The starting design was a 71-residue minibinder modelled against ribosome maturation factor RimP from an unclassified Ignavibacteria organism. Its fourth strand lay along the edge of the target's sheet, beside a helix.

Target sequence: MQLVEKKIVNITKAIIDQNGLLLIDFIFRGFHNSTVIEVYVDGEKGVSVEDCAKVSREINELIEAENLIESAYRLEVSSPGVDKPLVFLKQFTKHINRNFDLQLAEESGTNKKVVGKLLAVEGENLIFLIHQKEVVVPFNKIKKAKVIISFS

Starting design: MKKKLIFIVELSPDGYAAVTPLIEDEETGKLERSTDIPIRVFLIRNPEEAEKLEEKLRRLGAEEIEIELRR

This is the structural model for those sequences.
């Protein structure tokens, strides 16, 4: 991780935290003497376009004020789509009744792939409907959780 | 029953574009923000980026693109 990238990810995280939001992913890459920064943000109850715009302006203001990038750069601030796995327990509640692709840790050290419908979040536990049975899944057993595309 | 994908593009005087995906139920006319497709906010630095934005949204399946100017 470049020194510049580390500084920008740190200010990005601080700004997102101050706005009561969650940093889901941060991507920093070069292209022909230009830099692309992609920031994915979410919230416990979702994230609005106004949230993304505020975060975008605050990040850009600090990059410019501190002259952190000498080359041309582009900053994109986005909400997560279905392609971004959930990272935080706080993200699950808004997806109650959605189907998930899950990778669960097993005692053997292998991962189990399963599809389940999220019924509830109770403390650190998630209640999924798997094969017509309610299954309690501790959050710390979830290695990956991705919402399956909804249909009309 | 087909749902219509609409992008709302809000352009600000300071050059920011905010793109919100909406799904319209063609039977009821109800509009809902799509959570499956990301909201995107970025700075448009030159006219080529603006032209490419419309093309990109059409490739994502946009049936309608509404552009709003902010004061």
């Amino acid at each position: 991780m470049q020194l510049v990238e580390k500084k920008i990810v740190n200010i990005t995280k601080a700004i997102i935290d101050q706005n009561g939001l969650l940093l889901i992913d941060f991507i920093f890459r070069g292209f022909h003497n230009s830099t692309v920064i992609e920031v994915y943000v979410d919230g416990e109850k979702g994230v609005s376009v106004e949230d993304c715009a505020k975060v975008s302006r605050e990040i850009n203001e600090l990059i410019e004020a501190e002259n952190l990038i000498e080359s041309a750069y582009r900053l994109e601030v986005s909400s997560p789509g279905v392609d971004k796995p959930l990272v935080f327990l706080k993200q699950f509640t808004k997806h109650i009744n959605r189907n998930f692709d899950l990778q669960l840790a097993e005692e053997s050290g292998t991962n189990k792939k399963v599809v389940g419908k999220l019924l509830a979040v109770e403390g650190e536990n998630l209640i999924f409907l798997i094969h017509q049975k309610e299954v309690v899944v501790p959050f710390n057993k979830i290695k990956k959780a991705k919402v399956i595309i909804s249909f009309s | 029953m087909k749902k219509k994908l609409i992008f709302i593009v809000e352009l600000s005087p300071d050059g920011y574009a905010a793109v919100t995906p909406l799904i319209e139920d063609e039977e009821t006319g109800k509009l809902e923000r799509s959570t499956d497709i990301p909201i995107r906010v970025f700075l448009i630095r030159n006219p080529e980026e603006a032209e490419k934005l419309e093309e990109k949204l059409r490739r994502l399946g946009a049936e309608e693109i509404e552009i709003e100017l902010r004061r």

Binder Ile39 and Val41 formed backbone hydrogen bonds with target Ser79 and Val77, and binder Ser12, Asp14 and Tyr16 gathered around target Arg57. All structures and binding effects came from computer models, and none was measured. Each round edited the best design so far, the parent, which was replaced only when predicted binding improved.

In round 1, predicted binding after Tyr16 to Trp and Asp36 to Gly was about the same. On the binder's second strand, Trp16 lay against target Ser56, Arg57 and Asn60 but lacked tyrosine's hydrogen bond to Asn60. Loop residue Gly36 kept its backbone bond to target Val82 while losing the links to Arg98 and Ser150, which were therefore either dispensable or compensated.

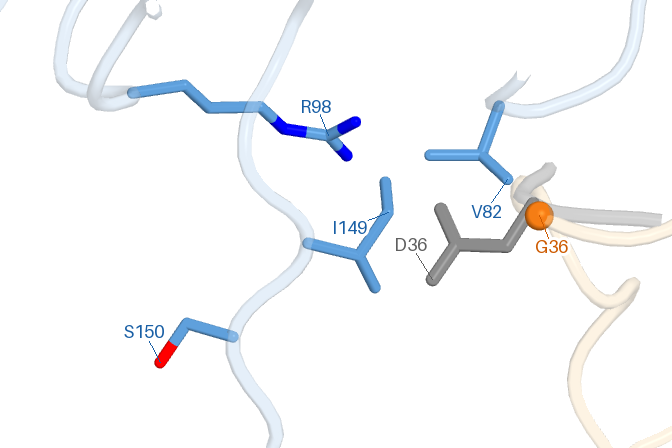
Asp36 to Gly near target Val82, Arg98 and Ser150, with the old side chain gray, the new one orange and target residues blue. Dashes in these pictures mark polar contacts in a single prediction; a bond that most other predictions lack is treated as absent in the text.

When Thr20 to Ser and Phe42 to Tyr were applied in round 2, predicted binding stayed roughly flat. Ser20, like threonine, only grazed target Val49. On the fourth strand, Tyr42 rested against target Glu76 as phenylalanine had, and its hydroxyl found no partner on the target.

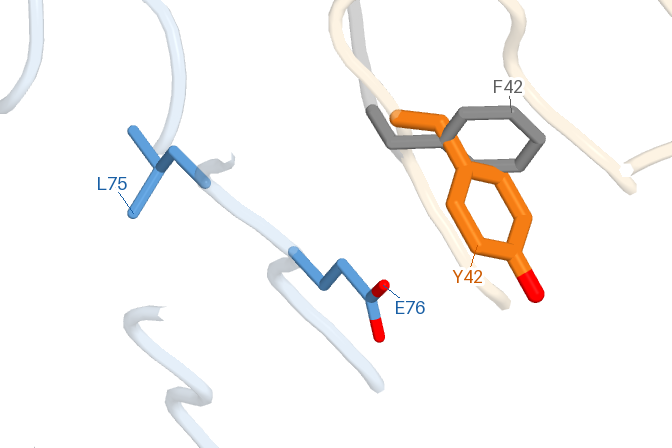
Phe42 to Tyr beside target Leu75 and Glu76.

Round 3 combined Tyr16 to Phe with Ile39 to Val, and the predicted consequence was strengthened binding. Phe16 traded the hydrogen bond for packing across target Ser56, Arg57 and Asn60. The smaller Val39 kept target Val49 and the backbone bonds to Ser79 but released Ser48 and Cys52. Binder Leu43 gained backbone pairing with target Leu75, and binder Lys56 a salt bridge to target Glu76, suggesting a better seated strand. Both edits were carried forward.

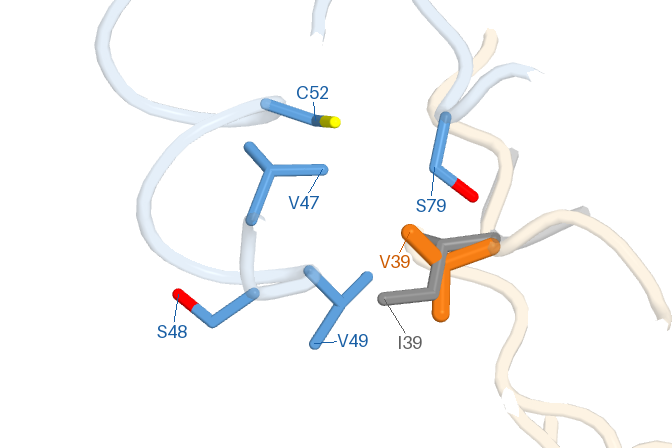
Ile39 to Val among target Ser48, Val49, Cys52 and Ser79.

Round 4 examined Ala18 to Tyr with Lys52 to Tyr, and the predicted result was a gain over the parent. Where alanine had merely brushed target Val49, Tyr18 reached from the second strand to cover Val49 and Ala53 and hydrogen-bond to Arg57. On the binder's helix, Tyr52 replaced a lysine with no lasting contact, lying against target Phe31, Arg74 and Glu76 and hydrogen-bonding to Arg29 and Glu76. Tyrosine's ring and hydroxyl plausibly suited these mixed polar and nonpolar patches. Both edits joined the parent.

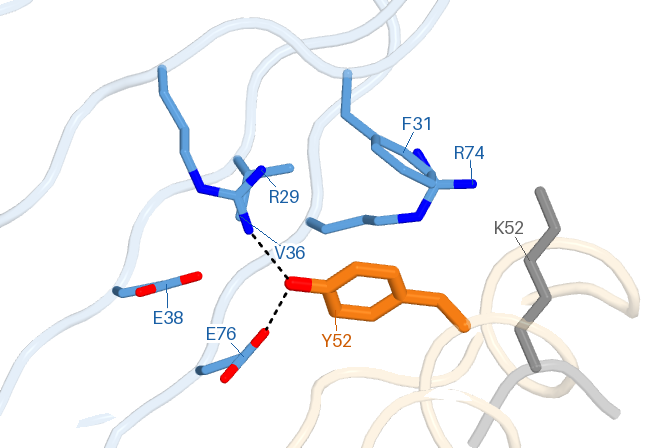
Lys52 to Tyr near target Arg29, Phe31, Arg74 and Glu76.

In round 5, Tyr18 to Asp and Pro38 to Ile strongly disfavored predicted binding. The complex could not be modelled reliably. Aspartate would put a charge where a ring had covered target Val49 and Ala53, while isoleucine would loosen the loop where proline had met target Gly81. Either could have been responsible.

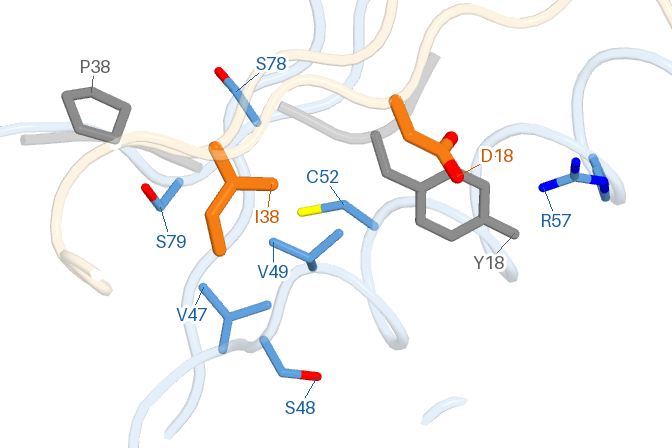
Pro38 to Ile and Tyr18 to Asp, with target Val49, Cys52, Arg57 and Ser79.

Swapping in Phe16 to Tyr and Val39 to Gly in round 6 left a much weaker predicted binder, again without a trustworthy placement. Tyr16 had been accommodated in the starting design, so glycine was the likelier cause. It would remove the side chain against target Val49 and add flexibility where the backbone paired with Ser79.

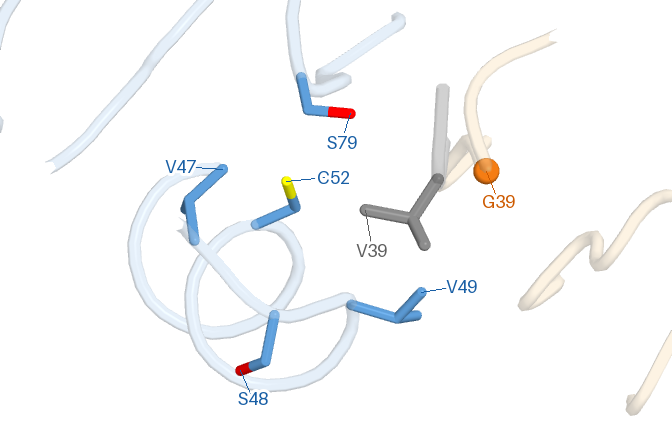
Val39 to Gly near target Val49, Cys52 and Ser79.

In round 7, predicted binding after Phe16 to Arg and Tyr52 to Val was far weaker. Arg16 added hydrogen bonds to target Ser56 and Asn60 but brought a positive charge beside Arg57, whose salt bridge to binder Asp14 disappeared. Val52 retained only target Arg74. The new hydrogen bonds evidently did not make up for the changes at these aromatic positions.

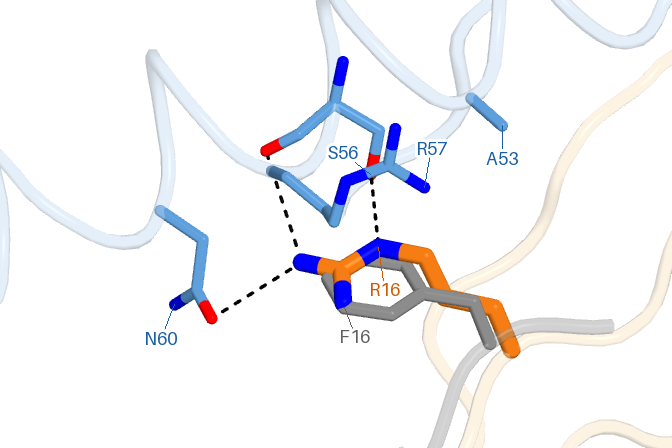
Phe16 to Arg beside target Ser56, Arg57 and Asn60.

When Pro38 to Ala and Glu66 to Arg were applied in round 8, predicted binding went up. Ala38 only skimmed target Ser79, Pro80 and Gly81, and position 66, on the fifth strand, had no persistent target contact before or after. Binder Tyr52 picked up target Val36 and lost its hydrogen bond to Glu76. These contacts did not explain the gain. Both edits were kept.

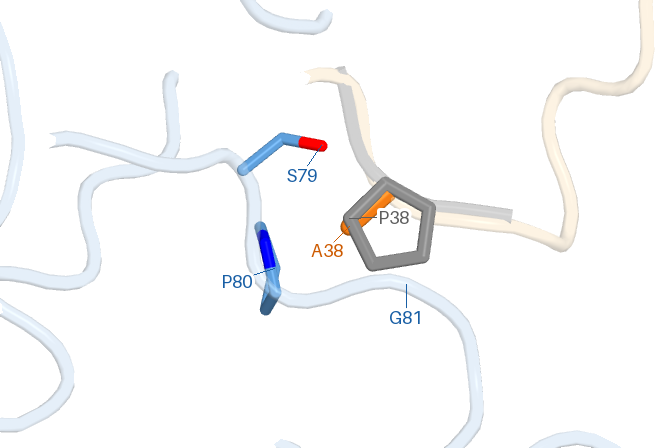
Pro38 to Ala beside target Ser79, Pro80 and Gly81.

Round 9 paired Tyr18 to Asn with Arg45 to Met, and the predicted consequence was greatly weakened binding. Asn18 held target Val49 but no longer reached Ala53 or Arg57. In the loop after the fourth strand, Arg45 had formed a salt bridge with target Glu64 and hydrogen bonds with Tyr73. Uncharged methionine could reproduce neither and made only glancing contact with Tyr73.

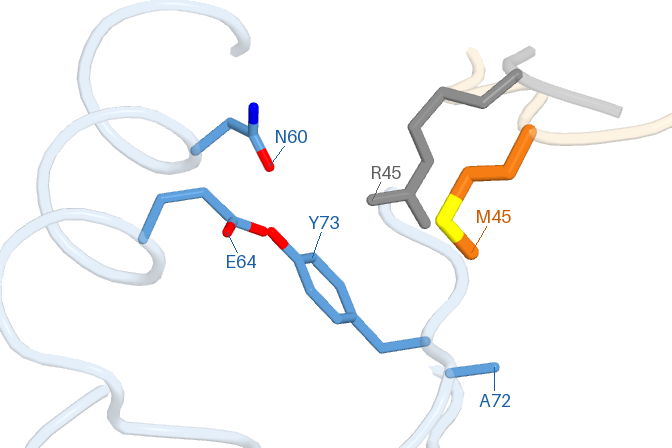
Arg45 to Met near target Glu64 and Tyr73.

Round 10 examined Pro47 to Glu with Glu49 to Asp, both in the binder's helix, and the predicted result was approximate parity with the parent. Position 47 stayed out of the interface. Asp49 formed a salt bridge with target Arg74, against which glutamate had simply rested, but the exchange brought no evident advantage.

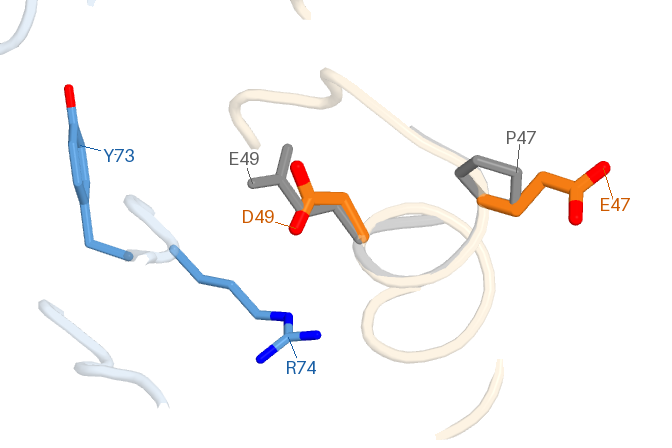
Glu49 to Asp and Pro47 to Glu, with target Tyr73 and Arg74.

In round 11, Ile37 to Val and Phe42 to Gln heavily disfavored predicted binding. Loop residue 37 remained at the fringe of target Gly81. Gln42 made only faint contact with target Leu75 and Glu76, where the ring had sat against Glu76. Binder Leu43 and Tyr52 also lost packing against target Leu75 and Phe31, respectively, suggesting that the ring had supported neighboring contacts.

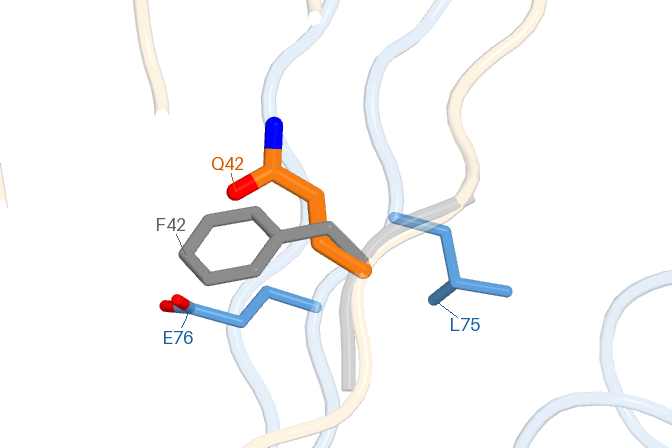
Phe42 to Gln beside target Leu75 and Glu76.

Swapping in Phe16 to Ser and Glu49 to Lys in round 12 left a far weaker predicted binder. Neither new residue held on to the target. Serine was probably too small to cover target Ser56 and Arg57, and lysine would face the like charge of target Arg74. Binder Asp14 again lost its salt bridge to target Arg57.

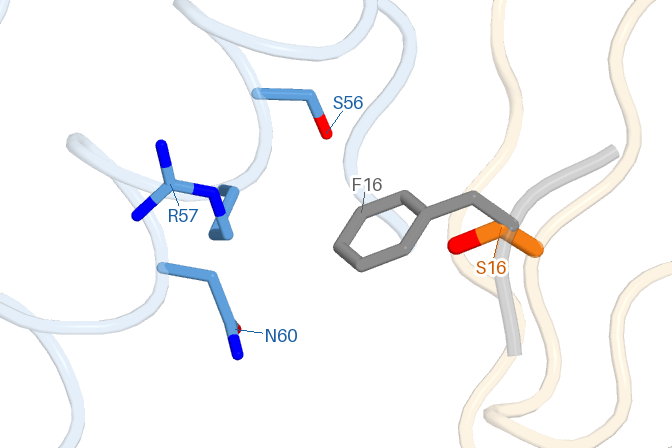
Phe16 to Ser near target Ser56, Arg57 and Asn60.

In round 13, predicted binding after Phe16 to Met and Arg45 to Asn was weaker. Met16 preserved packing against target Ser56 and Arg57 and added Ala53, so it may have partly substituted for the ring. The short, neutral Asn45 lost the salt bridge to target Glu64 and scarcely reached Tyr73. Binder Tyr18 and Tyr52 also lost hydrogen bonds.

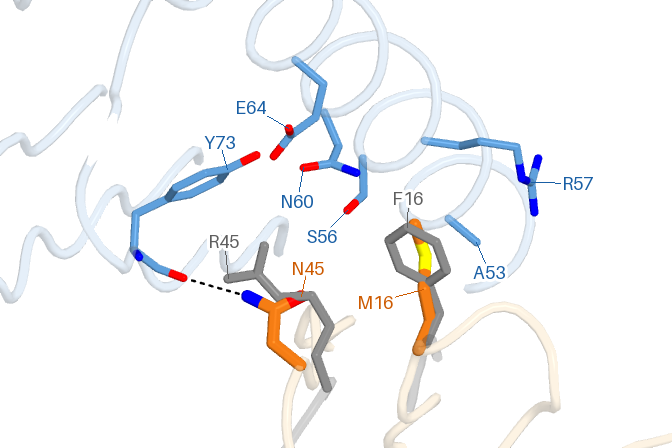
Phe16 to Met and Arg45 to Asn, with target Ser56, Arg57, Glu64 and Tyr73.

When Met1 to Arg and Ile37 to Val were applied in round 14, predicted binding stayed essentially level. At the binder's previously unengaged N-terminus, Arg1 brushed target Ser152, while Val37 shifted from target Gly81 to Phe151. The tolerance of Val37 here pointed to Phe42 to Gln as the likelier source of the loss in round 11.

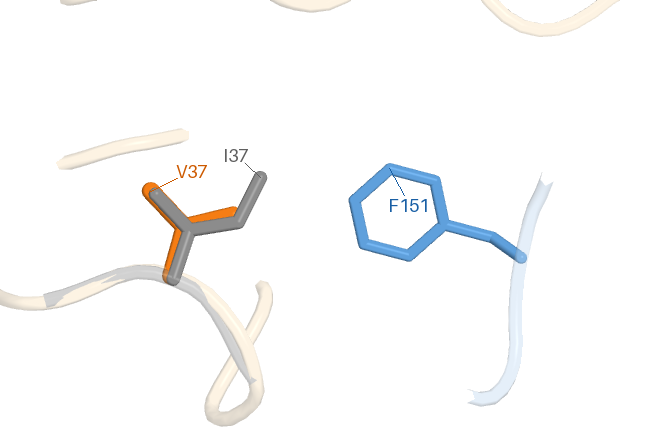
Ile37 to Val beside target Phe151.

Round 15 combined Phe16 to Glu with Val41 to Ile, and the predicted consequence was severely weakened binding, with no dependable model of the complex. Glutamate might have paired with target Arg57 but would sacrifice the ring's packing. Isoleucine might have crowded target Cys52 and Ala53, against which valine fitted. The two effects could not be separated.

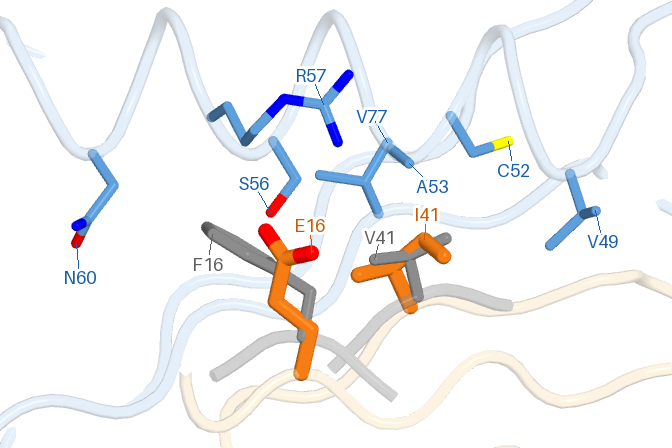
Val41 to Ile and Phe16 to Glu, with target Cys52, Ala53, Arg57 and Val77.

Round 16 examined Val41 to Asp with Arg45 to Trp, and the predicted result was a large loss relative to the parent. The binder's position was left uncertain. Aspartate would bury a charge against target Cys52 and Ala53 and is poorly suited to a strand, while tryptophan could not form the salt bridge with target Glu64.

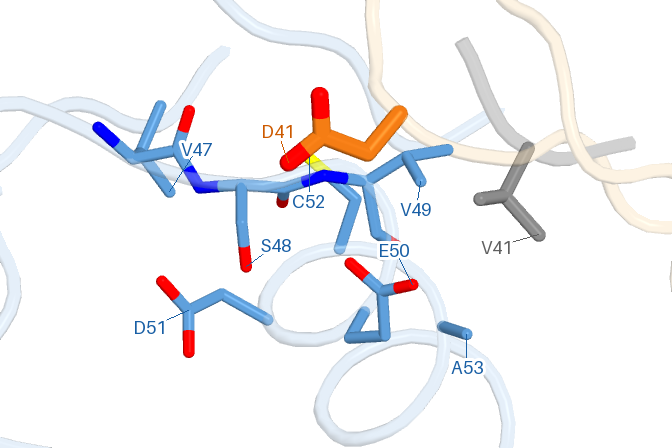
Val41 to Asp, laid onto the earlier design's pose, near target Val49, Cys52 and Ala53.

In round 17, Val39 to Leu and Arg45 to Trp markedly disfavored predicted binding. Leu39 kept the backbone bonds to target Ser79 and spread onto Ser48 and Cys52, much as the original isoleucine had. Trp45 lay against target Tyr73 without arginine's hydrogen bonds or its salt bridge to Glu64. The lost polar contacts were a plausible cause, although the bulkier leucine may have contributed.

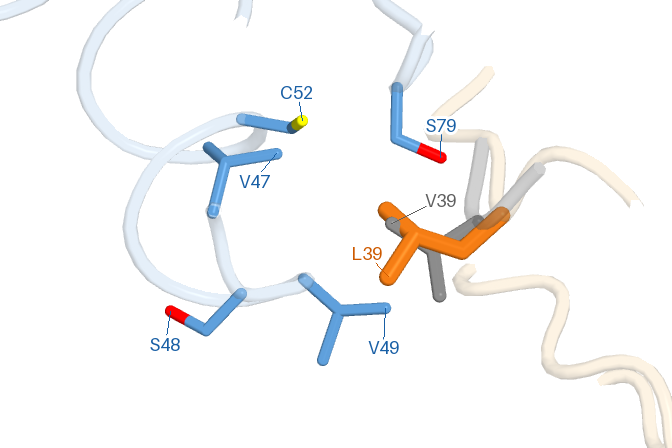
Val39 to Leu among target Ser48, Val49, Cys52 and Ser79.

Swapping in Leu43 to Met and Arg70 to Glu in round 18 left a much weaker predicted binder. Met43 kept leucine's contacts with target Asn60 and Leu75 and added Tyr73, but nearby binder Arg45 lost its salt bridge to target Glu64. On the fifth strand, Glu70 abolished the salt bridge to target Glu50 and probably introduced repulsion. Either disturbance could have mattered.

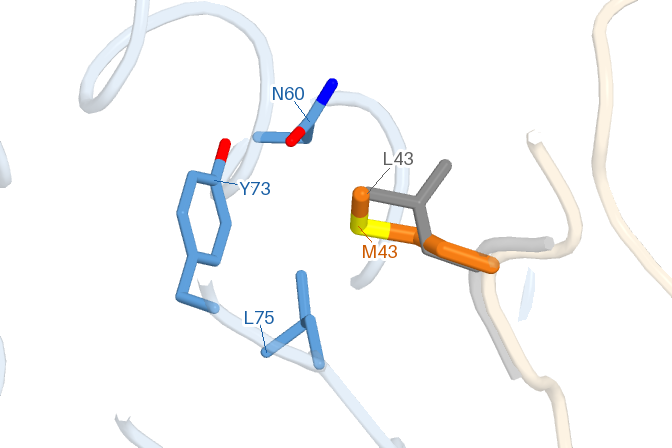
Leu43 to Met beside target Asn60, Tyr73 and Leu75.

The best design came from round 8 and carried Phe16, Tyr18, Ala38, Val39, Tyr52 and Arg66. Its interface was modelled with confidence, and its predicted binding was far better than that of the starting design.

Final design: MKKKLIFIVELSPDGFAYVTPLIEDEETGKLERSTDIAVRVFLIRNPEEAEYLEEKLRRLGAEEIRIELRR

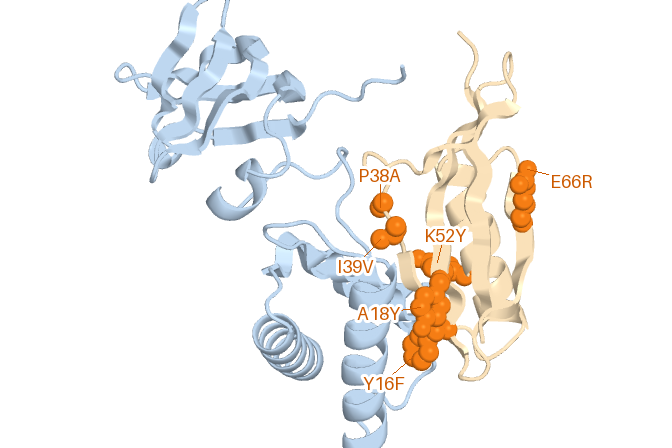
The whole final complex, with the target pale blue, the binder pale orange and side chains that differ from the start as orange spheres.

Because edits came in pairs, preferences at single positions remained inferences. The predictions favored a binder whose residues 39, 41 and 43 paired through the backbone with target Ser79, Val77 and Leu75, with valine at 39 and 41 and leucine at 43 providing nonpolar packing. Around this core they favored aromatic side chains on the binder: Phe16 against target Ser56 and Arg57, Tyr18 over Val49 and Ala53, Phe or Tyr at 42 against Glu76, and Tyr52 by Arg29, Phe31 and Arg74.

The favored designs also matched the target's charges, with binder Arg45 facing target Glu64, Arg70 facing Glu50, Lys56 facing Glu38 and Glu76, Asp14 facing Arg57, and an acidic residue at 49 facing Arg74. The changes to avoid, on these predictions, were small or polar nonaromatic replacements for the rings, glycine at 39, a charge at 41, loss of Arg45, and charge reversal at 49 or 70.